The starting design was a helical minibinder of 91 residues that sat with its second, third and fourth helices against its target, large ribosomal subunit protein uL23. All structures and binding changes here were predicted by computer, and none was measured in the lab.

Target sequence: MSDLNNPRDIIIAPVVSEKSYGLMEQGTYTFLVRPDSNKTQIKIAVEKIFGVKVSSVNTLNREGKTKRTRFGYGRRKSTKRAMVTLAAGSDPIDIFGGSAS

Starting design: SWEALRLIEEILRLLASYREARESRRYAMRAMRDLRRAIRRGASRRRVRRAFSIAAWLLYDYIRKLEVYGEYRSARRLRRLLHRLYRVIMQ

Predicted starting complex, target first:
């Protein structure tokens, strides 16, 4: 489904780094999300897709890096990250819940 | 449990055989080994589930990178194993 209003289209991919690994140990998951999404949309999408309860969402906008191409330098699209903290006692994120079949 | 450990060993064996996205693979393997350790030591159900959540997240990231590389069969195989492990640990 590529519907722009579909919650699955808001959550793009996990972010994996030493920092995000450490945050997961604290119950905070880092996602790459659509730049035009807001905290409420992100919370709803994560709760719906993964069947969890979210206590907070923090977002970070990142300007696109200049990238070398064979035609010269160009700025690529900006990205947005969301640090999503699960509520105490929430079940872990089920990455297969909505797409296991 | 024996079933969870068997699934973890199979996942680790498959991860070791793949060459793509080595850094993401390393994080996934580390988290899977941490989960294995927690189970072997008889850690609490809460701690095991937390270790699983981290491992599943990192394995999910690796699976998506395999898809970017066009390794769809490998990605599907890991997805099936991860889903089975989820059912064993989280039910």
């Amino acid at each position: 489904m590529s519907d722009l209003n579909n919650p699955r289209d808001i959550i793009i991919a996990p972010v994996v780094s030493e920092k995000s690994y450490g945050l997961m140990e604290q119950g905070t998951y880092t996602f790459l999300v659509r730049p035009d999404s807001n905290k409420t949309q992100i919370k709803i999408a994560v709760e719906k897709i993964f069947g969890v309860k979210v206590s907070s969402v923090n977002t970070l906008n990142r300007e696109g890096k200049t990238k070398r191409t064979r035609f010269g330098y160009g700025r690529r699209k900006s990205t947005k990250r969301a640090m999503v903290t699960l509520a105490a006692g929430s079940d872990p994120i089920d990455i297969f819940g909505g797409s296991a079949s | 449990s024996w079933e969870a450990l068997r699934l973890i060993e199979e996942i680790l064996r498959l991860l070791a055989s793949y060459r793509e996205a080595r850094e993401s693979r390393r994080y996934a393997m580390r988290a899977m080994r941490d989960l294995r350790r927690a189970i072997r030591r008889g850690a609490s159900r809460r701690r095991v589930r937390r270790a699983f959540s981290i491992a599943a997240w990192l394995l999910y990231d690796y699976i998506r990178k395999l898809e970017v590389y066009g390794e769809y069969r490998s990605a599907r195989r890991l997805r099936r194993l991860l889903h089975r492990l989820y059912r064993v640990i989280m039910q």

Helix 2 lay along target Val16, Ser17, Glu18 and Tyr21. Helix 3 covered a largely hydrophobic patch around target Pro14, Met24 and Tyr29, and helix 4 met the target loop carrying Ile95 and Phe96. Each step mutated the current lead, the best binder up to that point.

Step 1 made p.His83Lys in helix 4, where the histidine rested against target Phe96. The binder's predicted hold on the target tightened greatly, and this variant became the current lead. Lys83 still touched Phe96, while binder Tyr27 and Ser53 gained hydrogen bonds to the target backbone at Glu18 and Ile93, and binder Arg49 reached target Pro92. The benefit may have come from better seating overall.

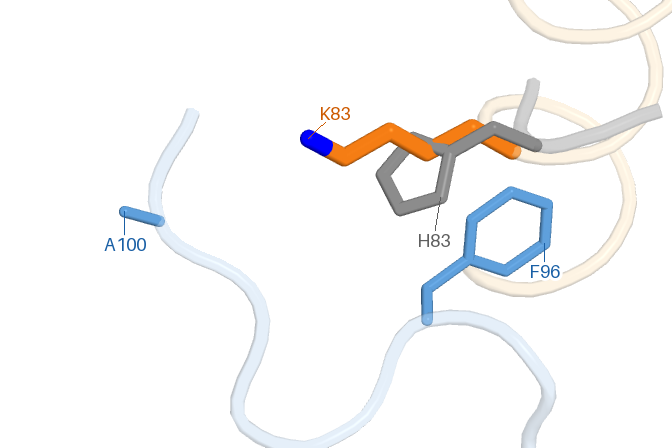
Binder p.His83Lys near target Phe96 and Ala100, with the old side chain gray, the new one orange and target residues blue. Only one of the repeated predictions is pictured each time, with dashes for its possible hydrogen bonds; the text goes by what most predictions agree on, which may be fewer bonds.

Step 2, p.Asp34Lys, replaced a helix 2 aspartate that hydrogen-bonded to target Tyr21 and sat near the like-charged target Glu25. The binder bearing it was predicted to perform like the current lead, which stayed. Lys34 formed a salt bridge with Glu25, but the Tyr21 bond and binder Arg50's bond to the Glu25 backbone disappeared, perhaps cancelling the gain.

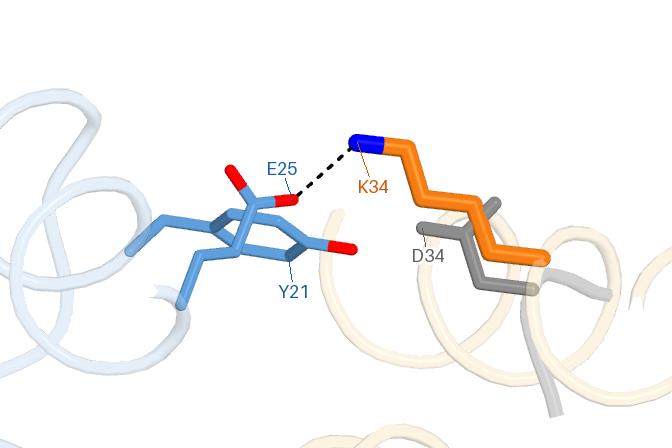
Binder p.Asp34Lys beside target Tyr21 and Glu25.

Step 3 was p.Tyr27Leu/p.Trp57Ile. In helix 2, Tyr27 lay on target Val16, Ser17, Glu18 and Tyr21 and hydrogen-bonded to Glu18; in helix 3, Trp57 touched target Pro14, Met24, Tyr29, Phe31, Phe50 and Ile93. By prediction, this binder may well have bound more avidly, and both mutations were kept. Leu27 retained the packing without the hydrogen bonds, and Ile57 met target Pro14, Met24, Tyr29 and Ile95. Smaller hydrophobic side chains possibly let the helices settle, since binder Ser53 now bonded to target Tyr29 and binder Ala56 reached Ile95.

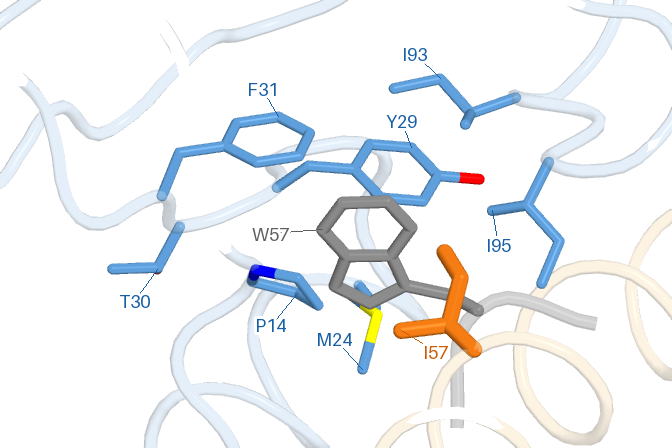
Binder p.Trp57Ile among target Pro14, Met24, Tyr29, Phe31 and Ile95.

Step 4, p.Arg30Leu, changed a helix 2 arginine that salt-bridged target Glu18 and leaned on target Tyr21. For this variant, modelled binding probably persisted unchanged, and it was not adopted. Leu30 kept only the Tyr21 contact, suggesting that the salt bridge was dispensable.

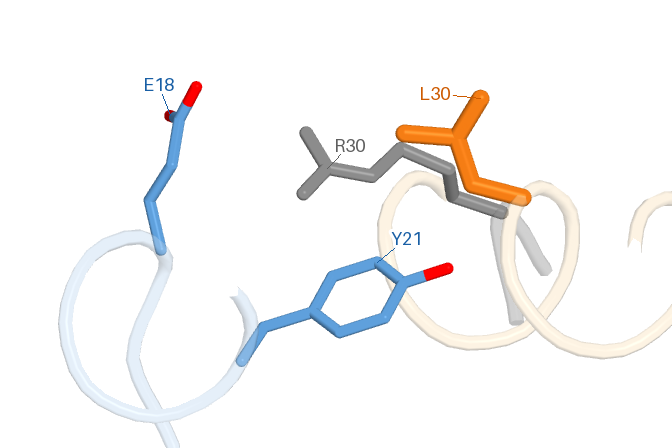
Binder p.Arg30Leu beside target Glu18 and Tyr21.

Step 5 made p.Leu58Ile/p.Asp61Met in helix 3, where Leu58 touched target Val16, Tyr21 and Met24, and Asp61 touched Val16. The pair likely made a far looser binder in the prediction and was dropped. No reliable bound arrangement emerged, so contacts could not explain the loss or assign it to either mutation.

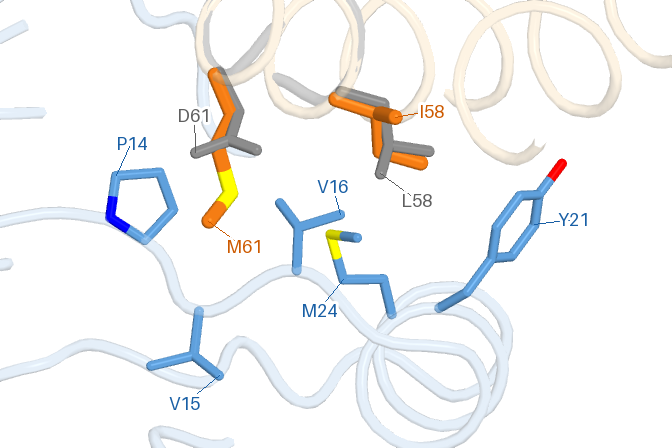
Binder p.Leu58Ile/p.Asp61Met overlaid on the earlier pose, near target Pro14, Val16, Tyr21 and Met24.

Step 6, p.Leu27Arg, replaced the leucine lying across target Val16, Ser17, Glu18 and Tyr21. With arginine installed, the binder was expected to prove far inferior, and Leu27 stayed. The variant could not be placed with confidence. Burying a charge against Val16 and Tyr21 may have cost more than nearby Glu18 could repay.

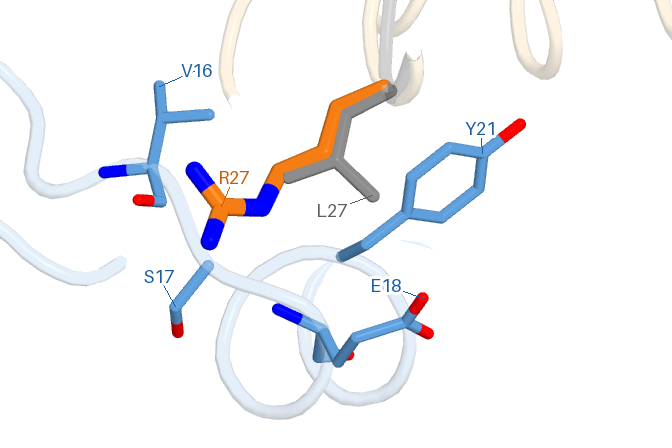
Binder p.Leu27Arg overlaid on the earlier pose, near target Val16, Ser17, Glu18 and Tyr21.

Step 7 was p.Ile54Lys/p.Ile57Leu in helix 3. Ile54 sat against target Tyr21, Met24 and Glu25, and Ile57 against target Pro14, Met24, Tyr29 and Ile95. The computed hold loosened sharply, and neither mutation was kept. Lys54 salt-bridged Glu25, but Leu57 lost Met24 and Ile95, and binder Ser53 lost its bond to Tyr29. Either a charge in the hydrophobic patch or leucine's different shape could have been responsible.

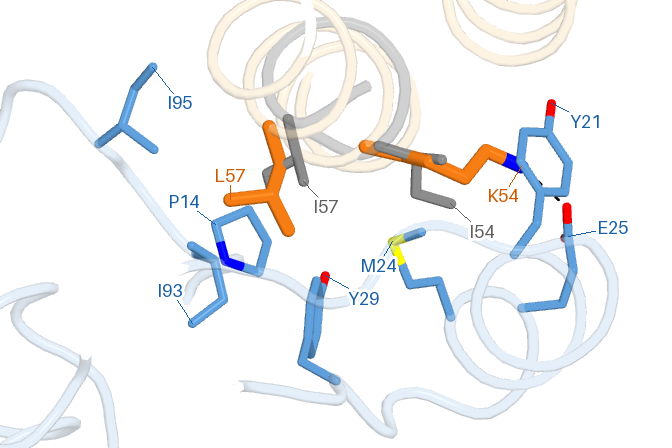
Binder p.Ile54Lys/p.Ile57Leu among target Pro14, Tyr21, Met24, Glu25, Tyr29 and Ile95.

Step 8, p.Leu27Lys, returned to the leucine covering target Val16 through Glu18 and Tyr21. The binder bearing it was predicted to underperform the current lead by a wide margin and was set aside. As with arginine, no dependable placement emerged, again suggesting that this site disfavored positive charge.

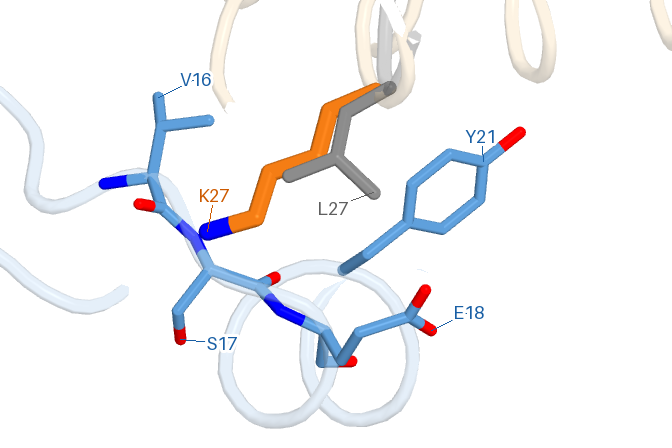
Binder p.Leu27Lys overlaid on the earlier pose, near target Val16, Ser17, Glu18 and Tyr21.

Step 9 made p.Ala31Gly/p.Ile57Thr. In helix 2, Ala31 touched target Tyr21 and hydrogen-bonded to it through the binder backbone, while Ile57 met target Pro14, Met24, Tyr29 and Ile95. As modelled, the binder may well have bound much as before, so the current lead stood. Gly31 kept only the hydrogen bond, and Thr57 only Pro14 and Met24. Smaller residues seemed tolerated at these sites, at least together.

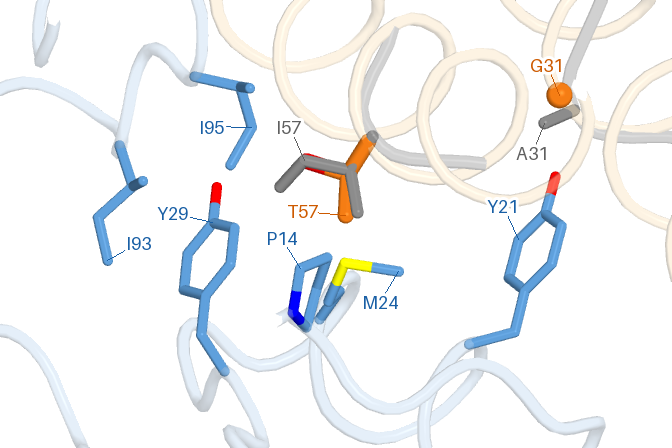
Binder p.Ala31Gly/p.Ile57Thr with target Pro14, Tyr21, Met24, Tyr29 and Ile95.

Step 10, p.Arg30Pro/p.Leu82Glu, changed the arginine at target Glu18 and Tyr21 and a helix 4 leucine at target Phe96. For this variant, predicted binding probably deteriorated, and it was discarded. Pro30 only grazed Tyr21, and Glu82, still on Phe96, lay near the like-charged target Asp94. Proline's disruption of helices and charge repulsion were both plausible causes.

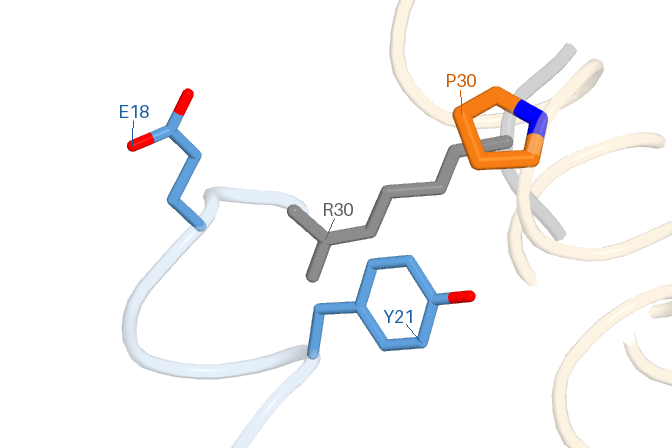
Binder p.Arg30Pro beside target Glu18 and Tyr21.

Step 11 was p.Glu23Tyr/p.Tyr60Met. Glu23 in helix 2 sat near another acid, target Glu18, and Tyr60 in helix 3 rested on target Ile95. The pair likely made a tighter binder in the prediction and was carried forward. Tyr23 touched target Ser17 and hydrogen-bonded to the Glu18 backbone, while Met60 kept the Ile95 contact. Trading repulsion for a hydrogen bond may have helped, though neither mutation was tried alone.

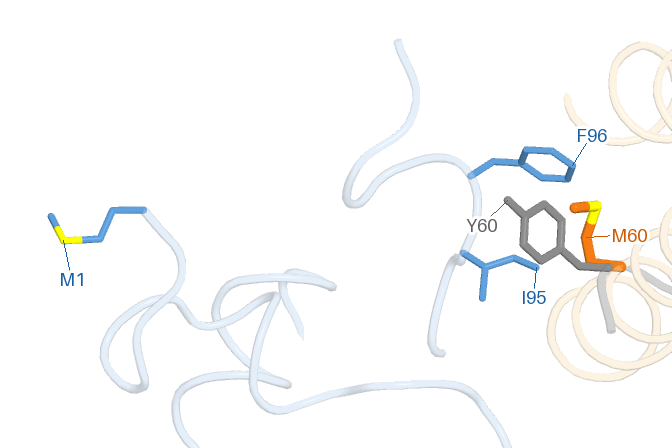
Binder p.Tyr60Met near target Ile95 and Phe96.

Step 12, p.Tyr23His/p.Ala31Leu, replaced the new tyrosine at target Ser17 and Glu18 and the alanine against target Tyr21. With both installed, the binder was expected to prove greatly inferior, and neither was retained. Its position on the target was uncertain. Leucine may have crowded Tyr21, although the histidine could also have contributed.

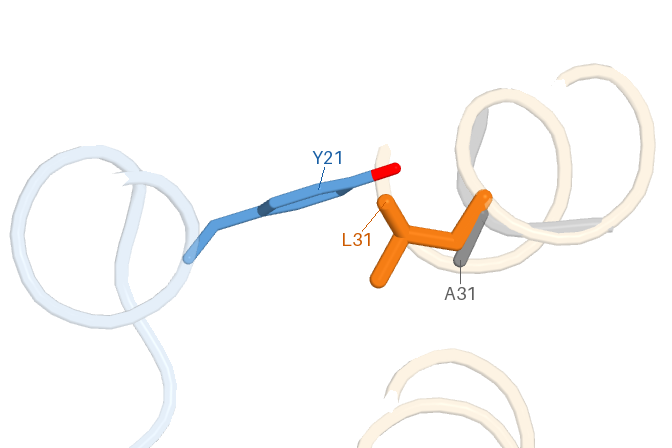
Binder p.Ala31Leu overlaid on the earlier pose, beside target Tyr21.

Step 13 made p.Arg30His/p.Arg46Ser. Arg30 engaged target Glu18 and Tyr21, while Arg46 in helix 3 merely brushed target Gly89. The modelled hold loosened greatly, and the pair was dropped. His30 kept Tyr21 but lost the salt bridge, and Ser46 made no lasting contact. This left the result unexplained, since Leu30 had lost the same bridge harmlessly.

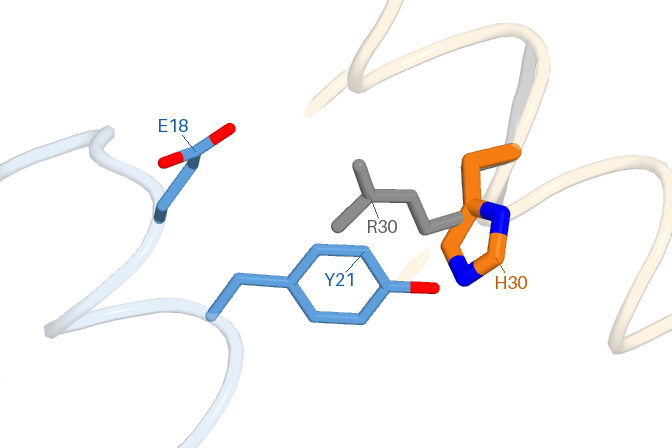
Binder p.Arg30His beside target Glu18 and Tyr21.

Step 14, p.Tyr86Val, shortened a helix 4 residue that hydrogen-bonded to target Asp94 and touched both it and target Phe96. The binder bearing it was computed to perform like the current lead, so Tyr86 stayed. Val86 touched only Phe96, implying that the Asp94 contact added little.

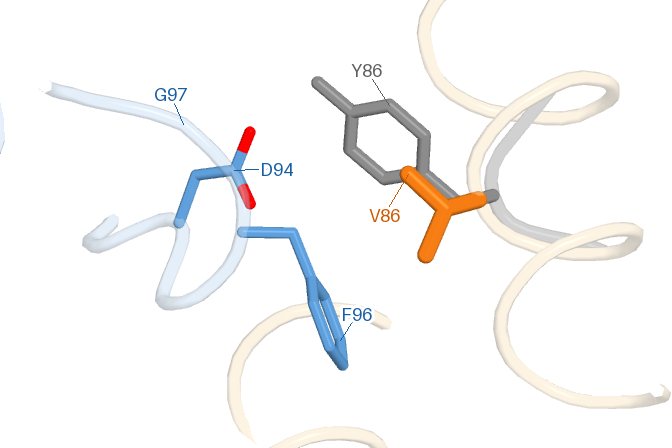
Binder p.Tyr86Val near target Asp94, Phe96 and Gly97.

Step 15, p.Leu58Val, trimmed the helix 3 leucine against target Val16, Tyr21 and Met24. By prediction, this binder may well have bound more avidly, and it became the current lead. Val58 kept Val16 and Tyr21 but left Met24, and binder Arg30 gained a salt bridge with target Glu25. A shorter side chain perhaps eased the fit around Tyr21.

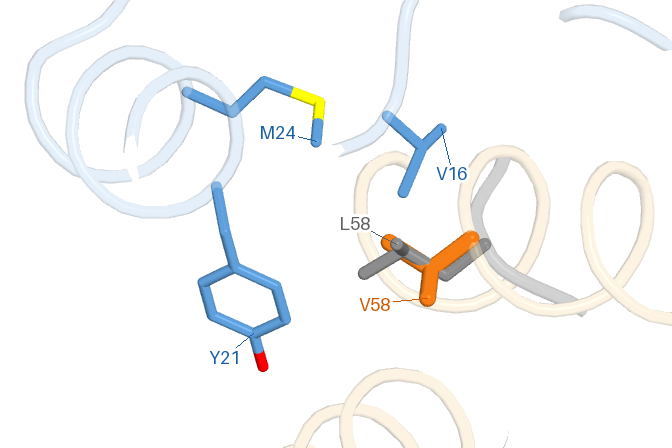
Binder p.Leu58Val with target Val16, Tyr21 and Met24.

Step 16, p.Ala31Met, lengthened the alanine that touched and backbone-bonded to target Tyr21. For this variant, computed binding probably deteriorated severely, and Ala31 stayed. Met31 touched Tyr21 without the hydrogen bond. Despite new polar contacts elsewhere, binder Leu27 lost target Ser17 and Glu18, and binder Arg30 lost target Glu25, as though the bulk had displaced helix 2.

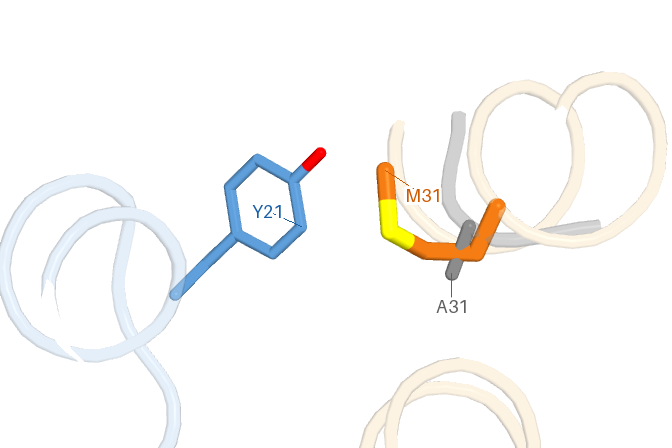
Binder p.Ala31Met beside target Tyr21.

Step 17 was p.Arg46Ser/p.Ile57Tyr. Arg46 skimmed target Gly89 and Ser90, and Ile57 sat on target Pro14, Met24, Tyr29 and Ile95. The pair likely made a much looser binder in the prediction and was not kept. Ser46 had no stable partner. Tyr57 added target Val16 and Phe31 and bonded to the target backbone at Val15 and Thr30, but binder Ala56 and Met60 lost Ile95. The ring may have shifted helix 3, although p.Arg46Ser, shared with step 13, was also a suspect.

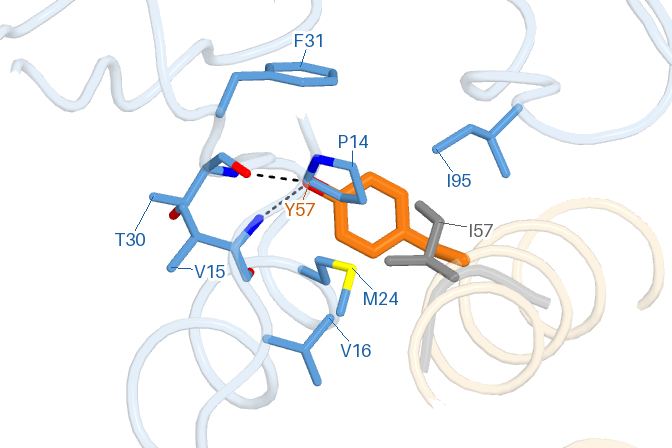
Binder p.Ile57Tyr among target Pro14, Val15, Val16, Met24, Thr30, Phe31 and Ile95.

The best design came from step 15 and carried p.Glu23Tyr/p.Tyr27Leu/p.Trp57Ile/p.Leu58Val/p.Tyr60Met/p.His83Lys. Its interface was modelled with confidence, and it was predicted to bind far better than the starting design.

Final design: SWEALRLIEEILRLLASYREARYSRRLAMRAMRDLRRAIRRGASRRRVRRAFSIAAIVLMDYIRKLEVYGEYRSARRLRRLLKRLYRVIMQ

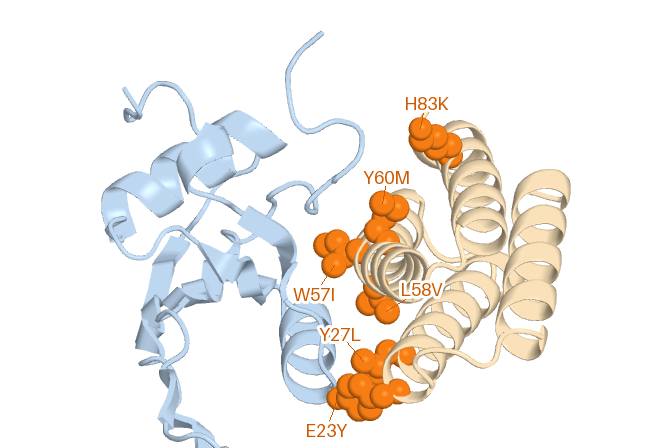
The final complex, with the target pale blue, the binder pale orange and side chains that differ from the start as orange spheres.

Overall, the predictions favored moderately sized hydrophobic side chains over target Pro14, Val16, Tyr21, Met24, Tyr29 and Ile95, supplied by binder Ile54, Ile57, Val58 and Met60, with Ser53 hydrogen-bonding alongside. In binder helix 2 they favored a small residue at 31 against target Tyr21, and uncharged residues such as Tyr23 and Leu27 by target Ser17 and Glu18. In helix 4 they favored hydrophobic contact from 82 and 86 to target Phe96, and lysine over histidine at 83. They disfavored positive charge at binder position 27 and bulk at 31. Lysine at 54, glutamate at 82, proline or histidine at 30, leucine or tyrosine at 57 and serine at 46 also looked risky, though each was tried only in a pair. Extra salt bridges and hydrogen bonds did not reliably improve predicted binding, especially when neighboring packing was lost.